The binder covers a long, mostly helical surface of the spectrin beta chain from Ascaridoidea, where leucines, alanines and a few aromatic side chains lie among charged and polar residues. It is a 94-residue minibinder with two helices joined by a proline-rich loop.

Target sequence: MRIDEMRPRMLDVGENADQAAALLSVHEDLMRRLRSKEDQVEELLARADNLVTEQQEPDVLVYEAMAESLGSAWKELNRQLQMRGYLLKEALRFYEYAEQHERVCSLFLVFFLK

Starting binder sequence: DDERRRRRRRRKLAILLIFAQILMILMEVFQEYIAETDAEAAEEARRRPPRPPPPPPDPPDPAPPPRLDAEARRFLRMLKRLARFIWLKARKLR

Predicted structure:
């Protein structure tokens, strides 16, 4: 049995606090950009839904499938965006805690060896 | 009726235009995110210490891109395919 088969599928959160903070900053910028476009996208979706539902034609299924595919992919990506943000914040907190603990242990060794 | 047929065609084009507008907005956001992420990776590579000796037969690869970055590229590719499909549909209606 290979060891890597037990490794969870983890997003890249960096290797230390500095890297995690940089990744979090880029992630938060993406969230800010998406949030700034949210109202515009939602208005356009509502206009398209209005036009589609006013028409009871057989070929409307293509437009419904396109809207459903786009909406589904958008919802899944937003879920992953929220999960990545949470993981980056937790990783940063963990790395900051680990670096503080390592510092305390280093001070203890210096003190003890005297 | 010819007028009804022309009105249906204009409605289909309006729907396709709205979808195209949505796709362009989303593509712009994700293209900028991907470009910024690529710039961050390039800056990190420049700040690395001098190259280590040649790797062993099982070389350590650079860390894979973040999972979200890979999903964002896949999502952008899907958006581009949908945009091309919409373009072809719109040309057929004209």

All structures and binding effects here are computed rather than measured, so each should be read as a prediction. Every candidate makes swaps in the binder and is compared with the current lead, the best design so far.

## Candidate 1: I18→L + F75→R

Binder I18, in the first helix, rests on target L44, R47 and A48, while F75, in the second, covers target A73 and L77. I18→L + F75→R makes predicted binding weaker, and the starting design remains the lead.

The binder shifts, with L18 trading target L44 for L51 and R75 lying against target E76. Uncovering the nonpolar patch beneath F75 is a plausible cost, although either swap could be responsible.

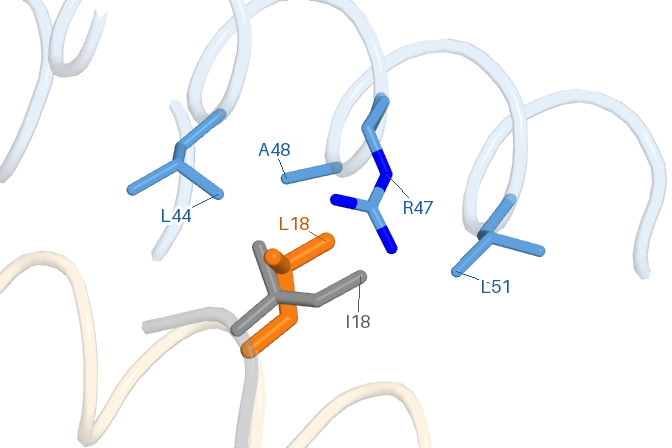
I18→L beside target L44, R47, A48 and L51, with the old side chain gray, the new one orange and target residues blue. Each close-up shows one of several predicted models, with close polar atoms joined by dashes; the description keeps to bonds found in a majority of the models.

## Candidate 2: K12→F + V29→F

In the first helix, K12 forms a salt bridge with target D59 and leans on Y63, while V29 touches target L34. For K12→F + V29→F, the computed binding verdict is roughly neutral, and neither swap is kept.

In a shifted pose, F12 retains only target Y63, whereas F29 reaches target L30, R33, L34, K37 and L77. That broader packing may offset the lost salt bridge.

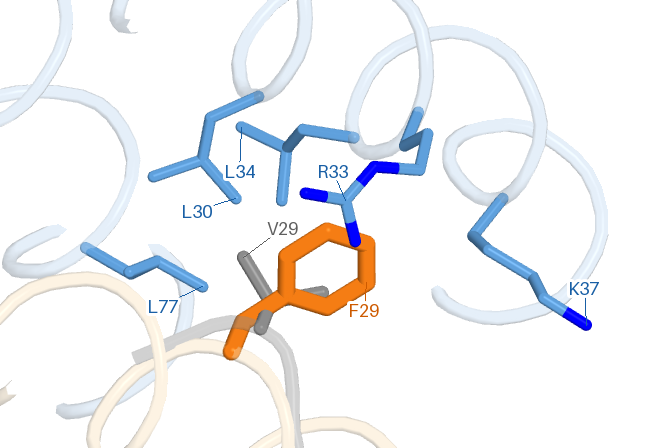
V29→F among target L30, R33, L34, K37 and L77, with the old binder laid onto the new pose.

## Candidate 3: K12→L + F19→V

Binder K12 pairs with target D59, and F19, two turns along, sits among target A48, Y63, M66 and A67. The K12→L + F19→V mutation compromises predicted affinity and is discarded.

The binder moves, L12 meets target V60 and Y63, and V19 touches only target L70. Valine is probably too short to fill the space the ring occupies, and the missing salt bridge may add to the cost.

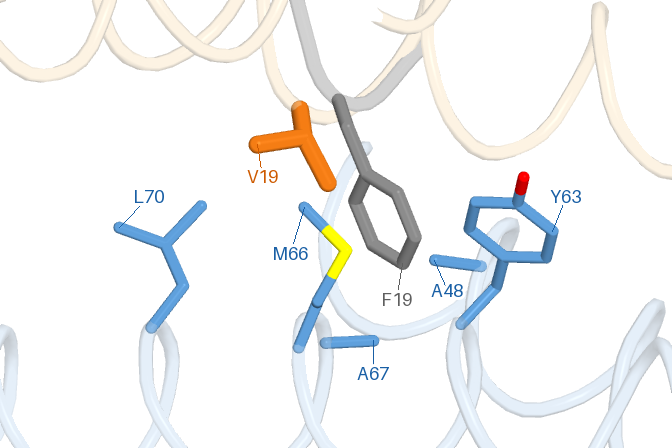
F19→V with target A48, Y63, M66, A67 and L70.

## Candidate 4: F19→V + I25→W

The same swap of F19 now accompanies one at I25, a first-helix residue lying against target K37 and Q40. One would expect the F19→V + I25→W variant to bind far more weakly than the current lead, which stands.

No reliable placement emerges, so contacts cannot explain the result. Removing bulk at one point while adding it at another may keep the helix from lying flat.

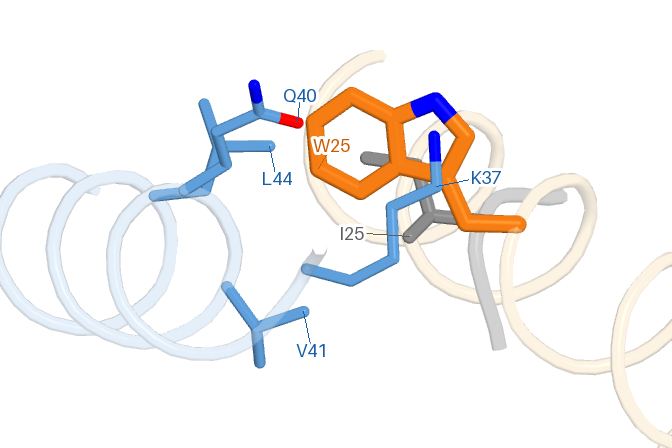
I25→W near target K37, Q40, V41 and L44.

## Candidate 5: M78→H + F85→W

On the second helix, M78 touches target A73, and F85 covers target V62 and M66. The predicted consequence of M78→H + F85→W for complex formation is a gain, and this candidate becomes the current lead.

W85 keeps the same partners, while H78 only grazes target S69 and A73. Elsewhere, binder T37 reaches target M10, and binder L68 exchanges target R84 for L11. The larger ring may cover its nonpolar patch better, but the contacts single out neither swap.

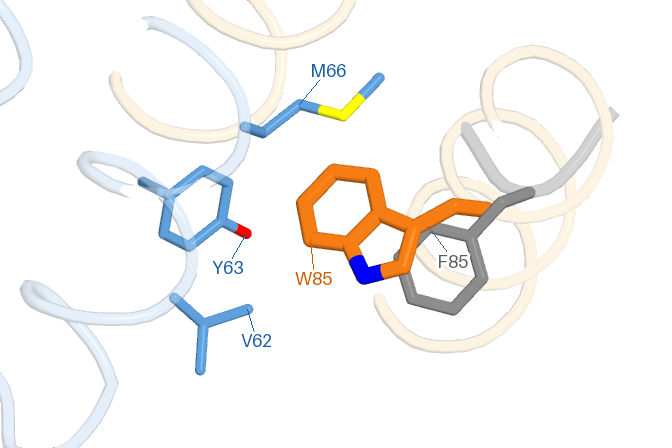
F85→W beside target V62, Y63 and M66, with the old binder superposed on the new pose.

## Candidate 6: D61→Y + L82→F

Loop residue D61 brushes target E90, and L82, in the second helix, rests on target M66. D61→Y + L82→F makes modelled binding much weaker, and the lead is unchanged.

The complex is too uncertain for new contacts to be read. A rigid ring at position 82 might crowd the target helix, though an effect of the loop swap cannot be excluded.

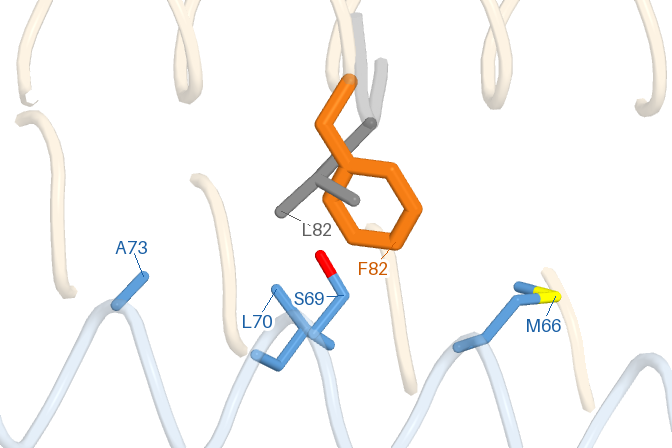
L82→F near target M66, S69, L70 and A73.

## Candidate 7: E36→R + E40→L

Late in the first helix, E36 lightly touches target V26 and L30, and E40 lies on target L23 and V26. For E36→R + E40→L, the predicted verdict is strongly unfavorable, so both swaps are dropped.

R36 forms a salt bridge with target D29 but also approaches the positive target R33, while L40 meets target A22 and L23. The pose shifts, and binder L23, I25 and L26 each lose packing. Repulsion and a loosened center probably outweigh the new ion pair.

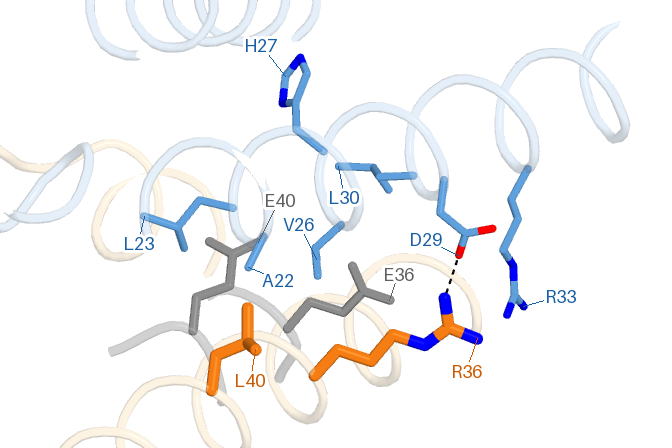
E36→R + E40→L facing target A22, L23, V26, D29, L30 and R33.

## Candidate 8: L26→P + E44→D

Midway along the first helix, L26 nestles against target A73, W74 and L77. Farther on, E44 touches target Q19 near the like-charged D12. The L26→P + E44→D mutation sharply reduces computed affinity and is set aside.

In the altered pose, P26 keeps only target W74, and D44 has no lasting partner. Proline offers less packing surface and lacks a backbone amide hydrogen, so it probably disturbs both interface and helix.

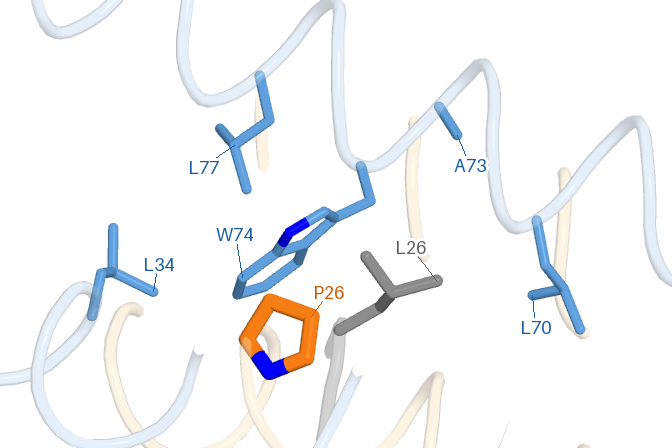
L26→P among target L34, L70, A73, W74 and L77.

## Candidate 9: K12→G + F75→E

In the current lead, K12 contacts target Q55, D59 and Y63, and F75 spans target A73, E76 and L77. One would expect K12→G + F75→E to bind far less tightly, and the lead holds.

G12 loses the salt bridge and scarcely reaches the target, while E75 retains only target E76, itself an acid. As with arginine earlier, a charge at position 75 gives up nonpolar packing, which may matter here too. Glycine could also loosen the first helix.

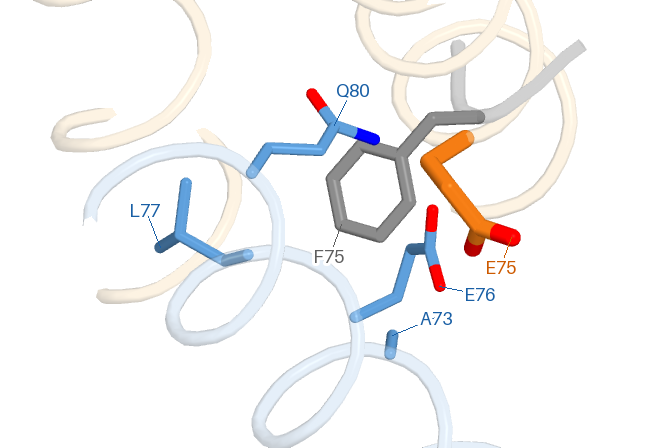
F75→E beside target A73, E76, L77 and Q80.

## Candidate 10: L26→F + E44→Q

Binder L26, against target A73, W74 and L77, again changes together with E44, beside target Q19. For complex formation, L26→F + E44→Q brings a large predicted loss, and it is not carried forward.

F26 touches target L70, A73 and W74, and Q44 hydrogen-bonds to the backbone of target Q19. However, binder E28 loses its salt bridge to target K37, and binder V29 leaves target L77. The ring may displace its neighbors, although position 26 is never varied apart from position 44.

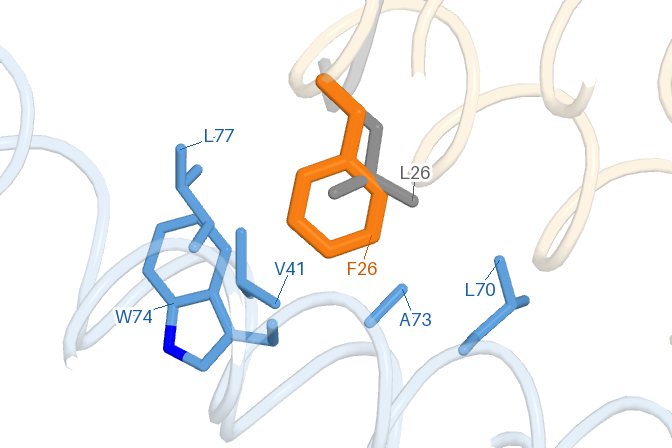
L26→F among target V41, L70, A73, W74 and L77.

## Candidate 11: F19→L + L93→F

Binder F19 is enclosed by target A48, Y63, M66, A67 and L70, while L93, ending the second helix, skims target Y63. The F19→L + L93→F mutation severely compromises modelled affinity, leaving the lead in place.

L19 no longer reaches target A48 or Y63, and F93 remains marginal. Together with the valine candidates, this suggests that position 19 needs the reach of an aromatic ring as well as hydrophobicity.

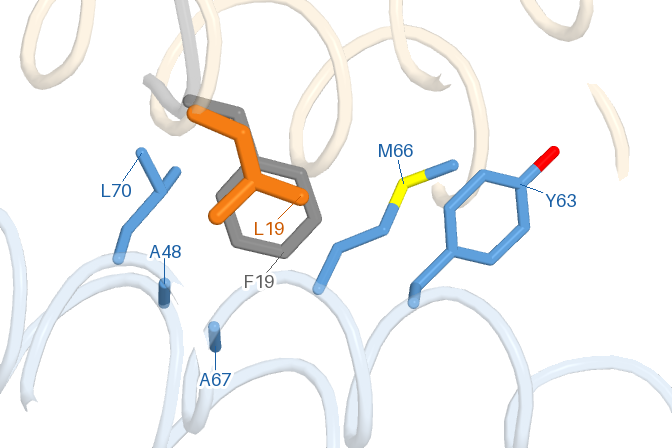
F19→L with target A48, Y63, M66, A67 and L70.

## Candidate 12: L68→M + L82→D

In the second helix, L68 contacts target L11 and M83, and L82 contacts target M66. One would expect the L68→M + L82→D variant to bind more tightly than the current lead, which it replaces.

M68 only brushes target Q80 and R84. D82 hydrogen-bonds to target S69 and lies against L70, while the inherited H78 now bonds to both side chain and backbone of that serine and settles on target A73. This polar network plausibly explains the gain and would suit aspartate better than the earlier phenylalanine, though M68 may contribute.

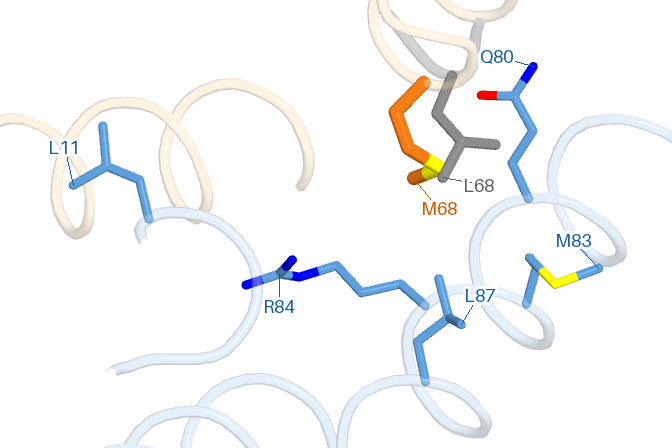
L68→M near target L11, Q80, M83, R84 and L87.

## Candidate 13: E43→Q + P55→H

Neither E43, in the first helix, nor P55, in the loop, holds a steady contact with the target. E43→Q + P55→H leaves predicted binding about the same, and the lead is retained.

The new residues are equally unengaged, which probably explains the tolerance. Binder E71 loses a backbone hydrogen bond to target Q80 without evident cost.

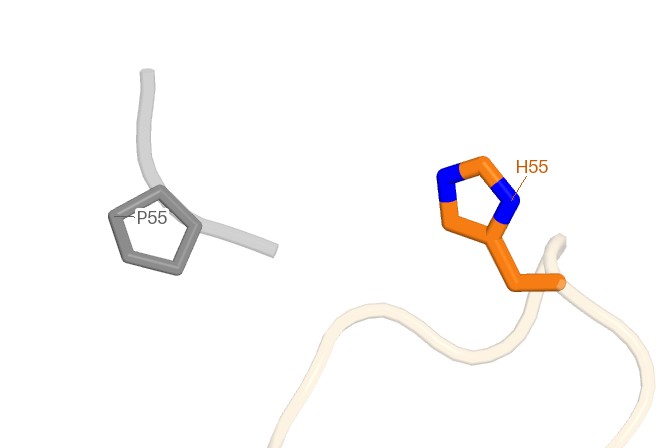
P55→H, with the old binder laid onto the new pose and no target residue near enough to draw.

## Candidate 14: R8→E + F30→Q

In the lead's first helix, R8 has no stable target partner, and F30 just reaches target L77. For R8→E + F30→Q, the computed verdict is strongly unfavorable, and the pair is rejected.

E8 stays unengaged, but Q30 meets target R2, M6 and L77 as the binder shifts, and binder E32 loses its salt bridge to target R33. The old residues' sparse contacts do not explain so large an effect, which may arise from the repositioning.

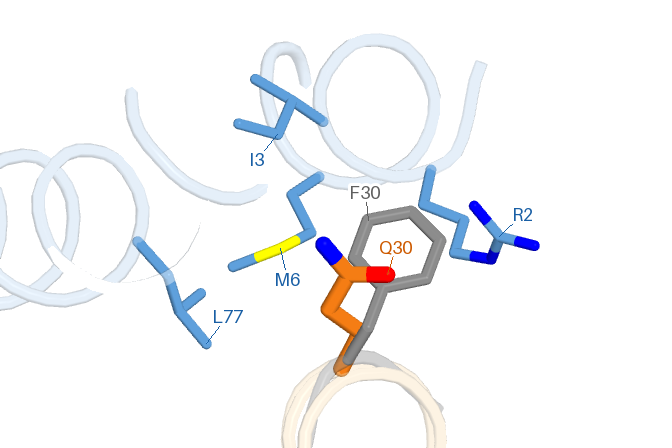
F30→Q beside target R2, I3, M6 and L77.

## Candidate 15: E28→K + L79→M

First-helix E28 forms a salt bridge with target K37, while second-helix L79 grazes target A73. The E28→K + L79→M mutation lowers predicted affinity and is not kept.

K28 finds no steady partner, M79 remains peripheral, and binder F75 loses contact with target E76. The charge reversal is the likelier cause, since lysine cannot form an ion pair with another lysine.

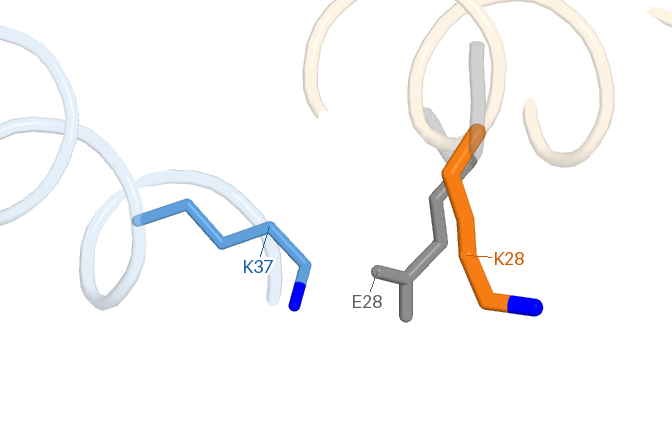
E28→K opposite target K37.

## Candidate 16: E28→W + V29→D

Binder E28 pairs with target K37, and its neighbor V29 fits against target L34, K37 and L77. The modelled consequence of E28→W + V29→D is a large loss in complex formation, so the lead stays.

No dependable pose is available to interpret. Tryptophan cannot preserve the salt bridge, and aspartate would put a charge between target leucines where phenylalanine earlier seemed tolerable.

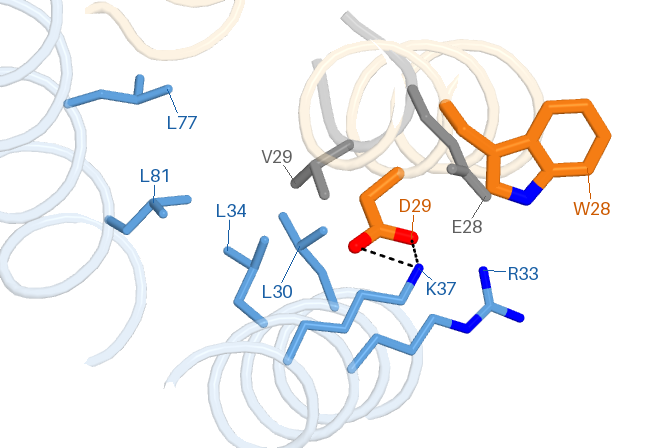
E28→W + V29→D near target L30, R33, L34, K37, L77 and L81.

## Candidate 17: R48→L + I86→T

Loop residue R48 makes glancing contact with target E15, and I86, in the second helix, rests on target M66. One would expect R48→L + I86→T to bind much more weakly than the current lead, and it is discarded.

L48 finds target A22, T86 has no persistent contact, and the shifted pose draws binder K12 and L16 off target Y63. The smaller, polar threonine may release that end of the interface, or the loop leucine may favor another placement.

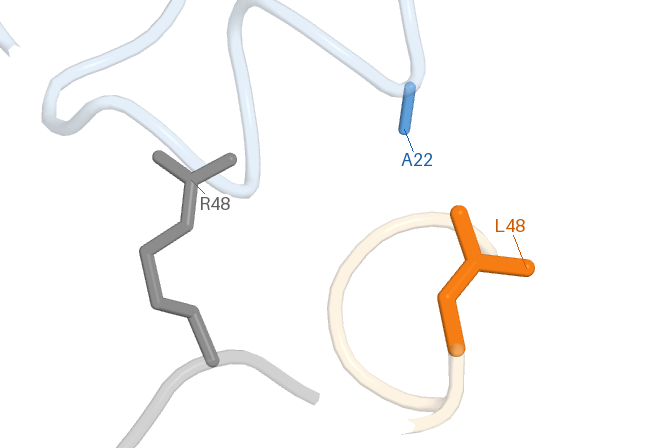
R48→L beside target A22, with the old binder superposed on the new pose.

## The resulting design

Candidate 12 is the best design overall. It carries L68→M + M78→H + L82→D + F85→W and is predicted to bind far better than the starting design.

Final binder sequence: DDERRRRRRRRKLAILLIFAQILMILMEVFQEYIAETDAEAAEEARRRPPRPPPPPPDPPDPAPPPRMDAEARRFLRHLKRDARWIWLKARKLR

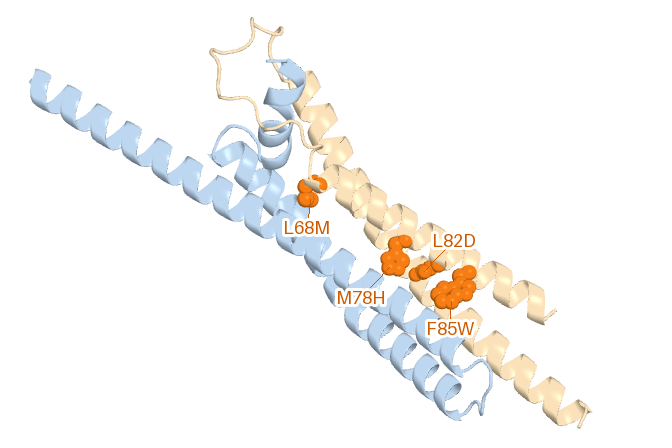
The final complex, with the target pale blue, the binder pale orange and side chains that differ from the start as orange spheres.

The predictions favor a hydrophobic stripe along the binder's first helix, formed by I15, L16, I18, F19, I22, L23, I25, L26 and V29. Because the swaps come in pairs, preferences at single positions are inferred. Position 19 appears to need an aromatic ring reaching target A48 and Y63, position 26 a leucine against target W74, and position 29 a nonpolar side chain. Flanking the stripe, binder K12, E28 and E32 complement the charges of target D59, K37 and R33, respectively.

On the second helix, the models favor phenylalanine at 75 over target A73 and L77, and tryptophan at 85 with isoleucine at 86 around target M66. Between these patches they favor hydrogen-bonding side chains, H78 and D82, directed at target S69.

The predictions argue against shrinking binder F19, putting proline or a bulky ring at 26, charging 29 or 75, or reversing the charge at 28. They also disfavor new peripheral contacts that come at the expense of central packing.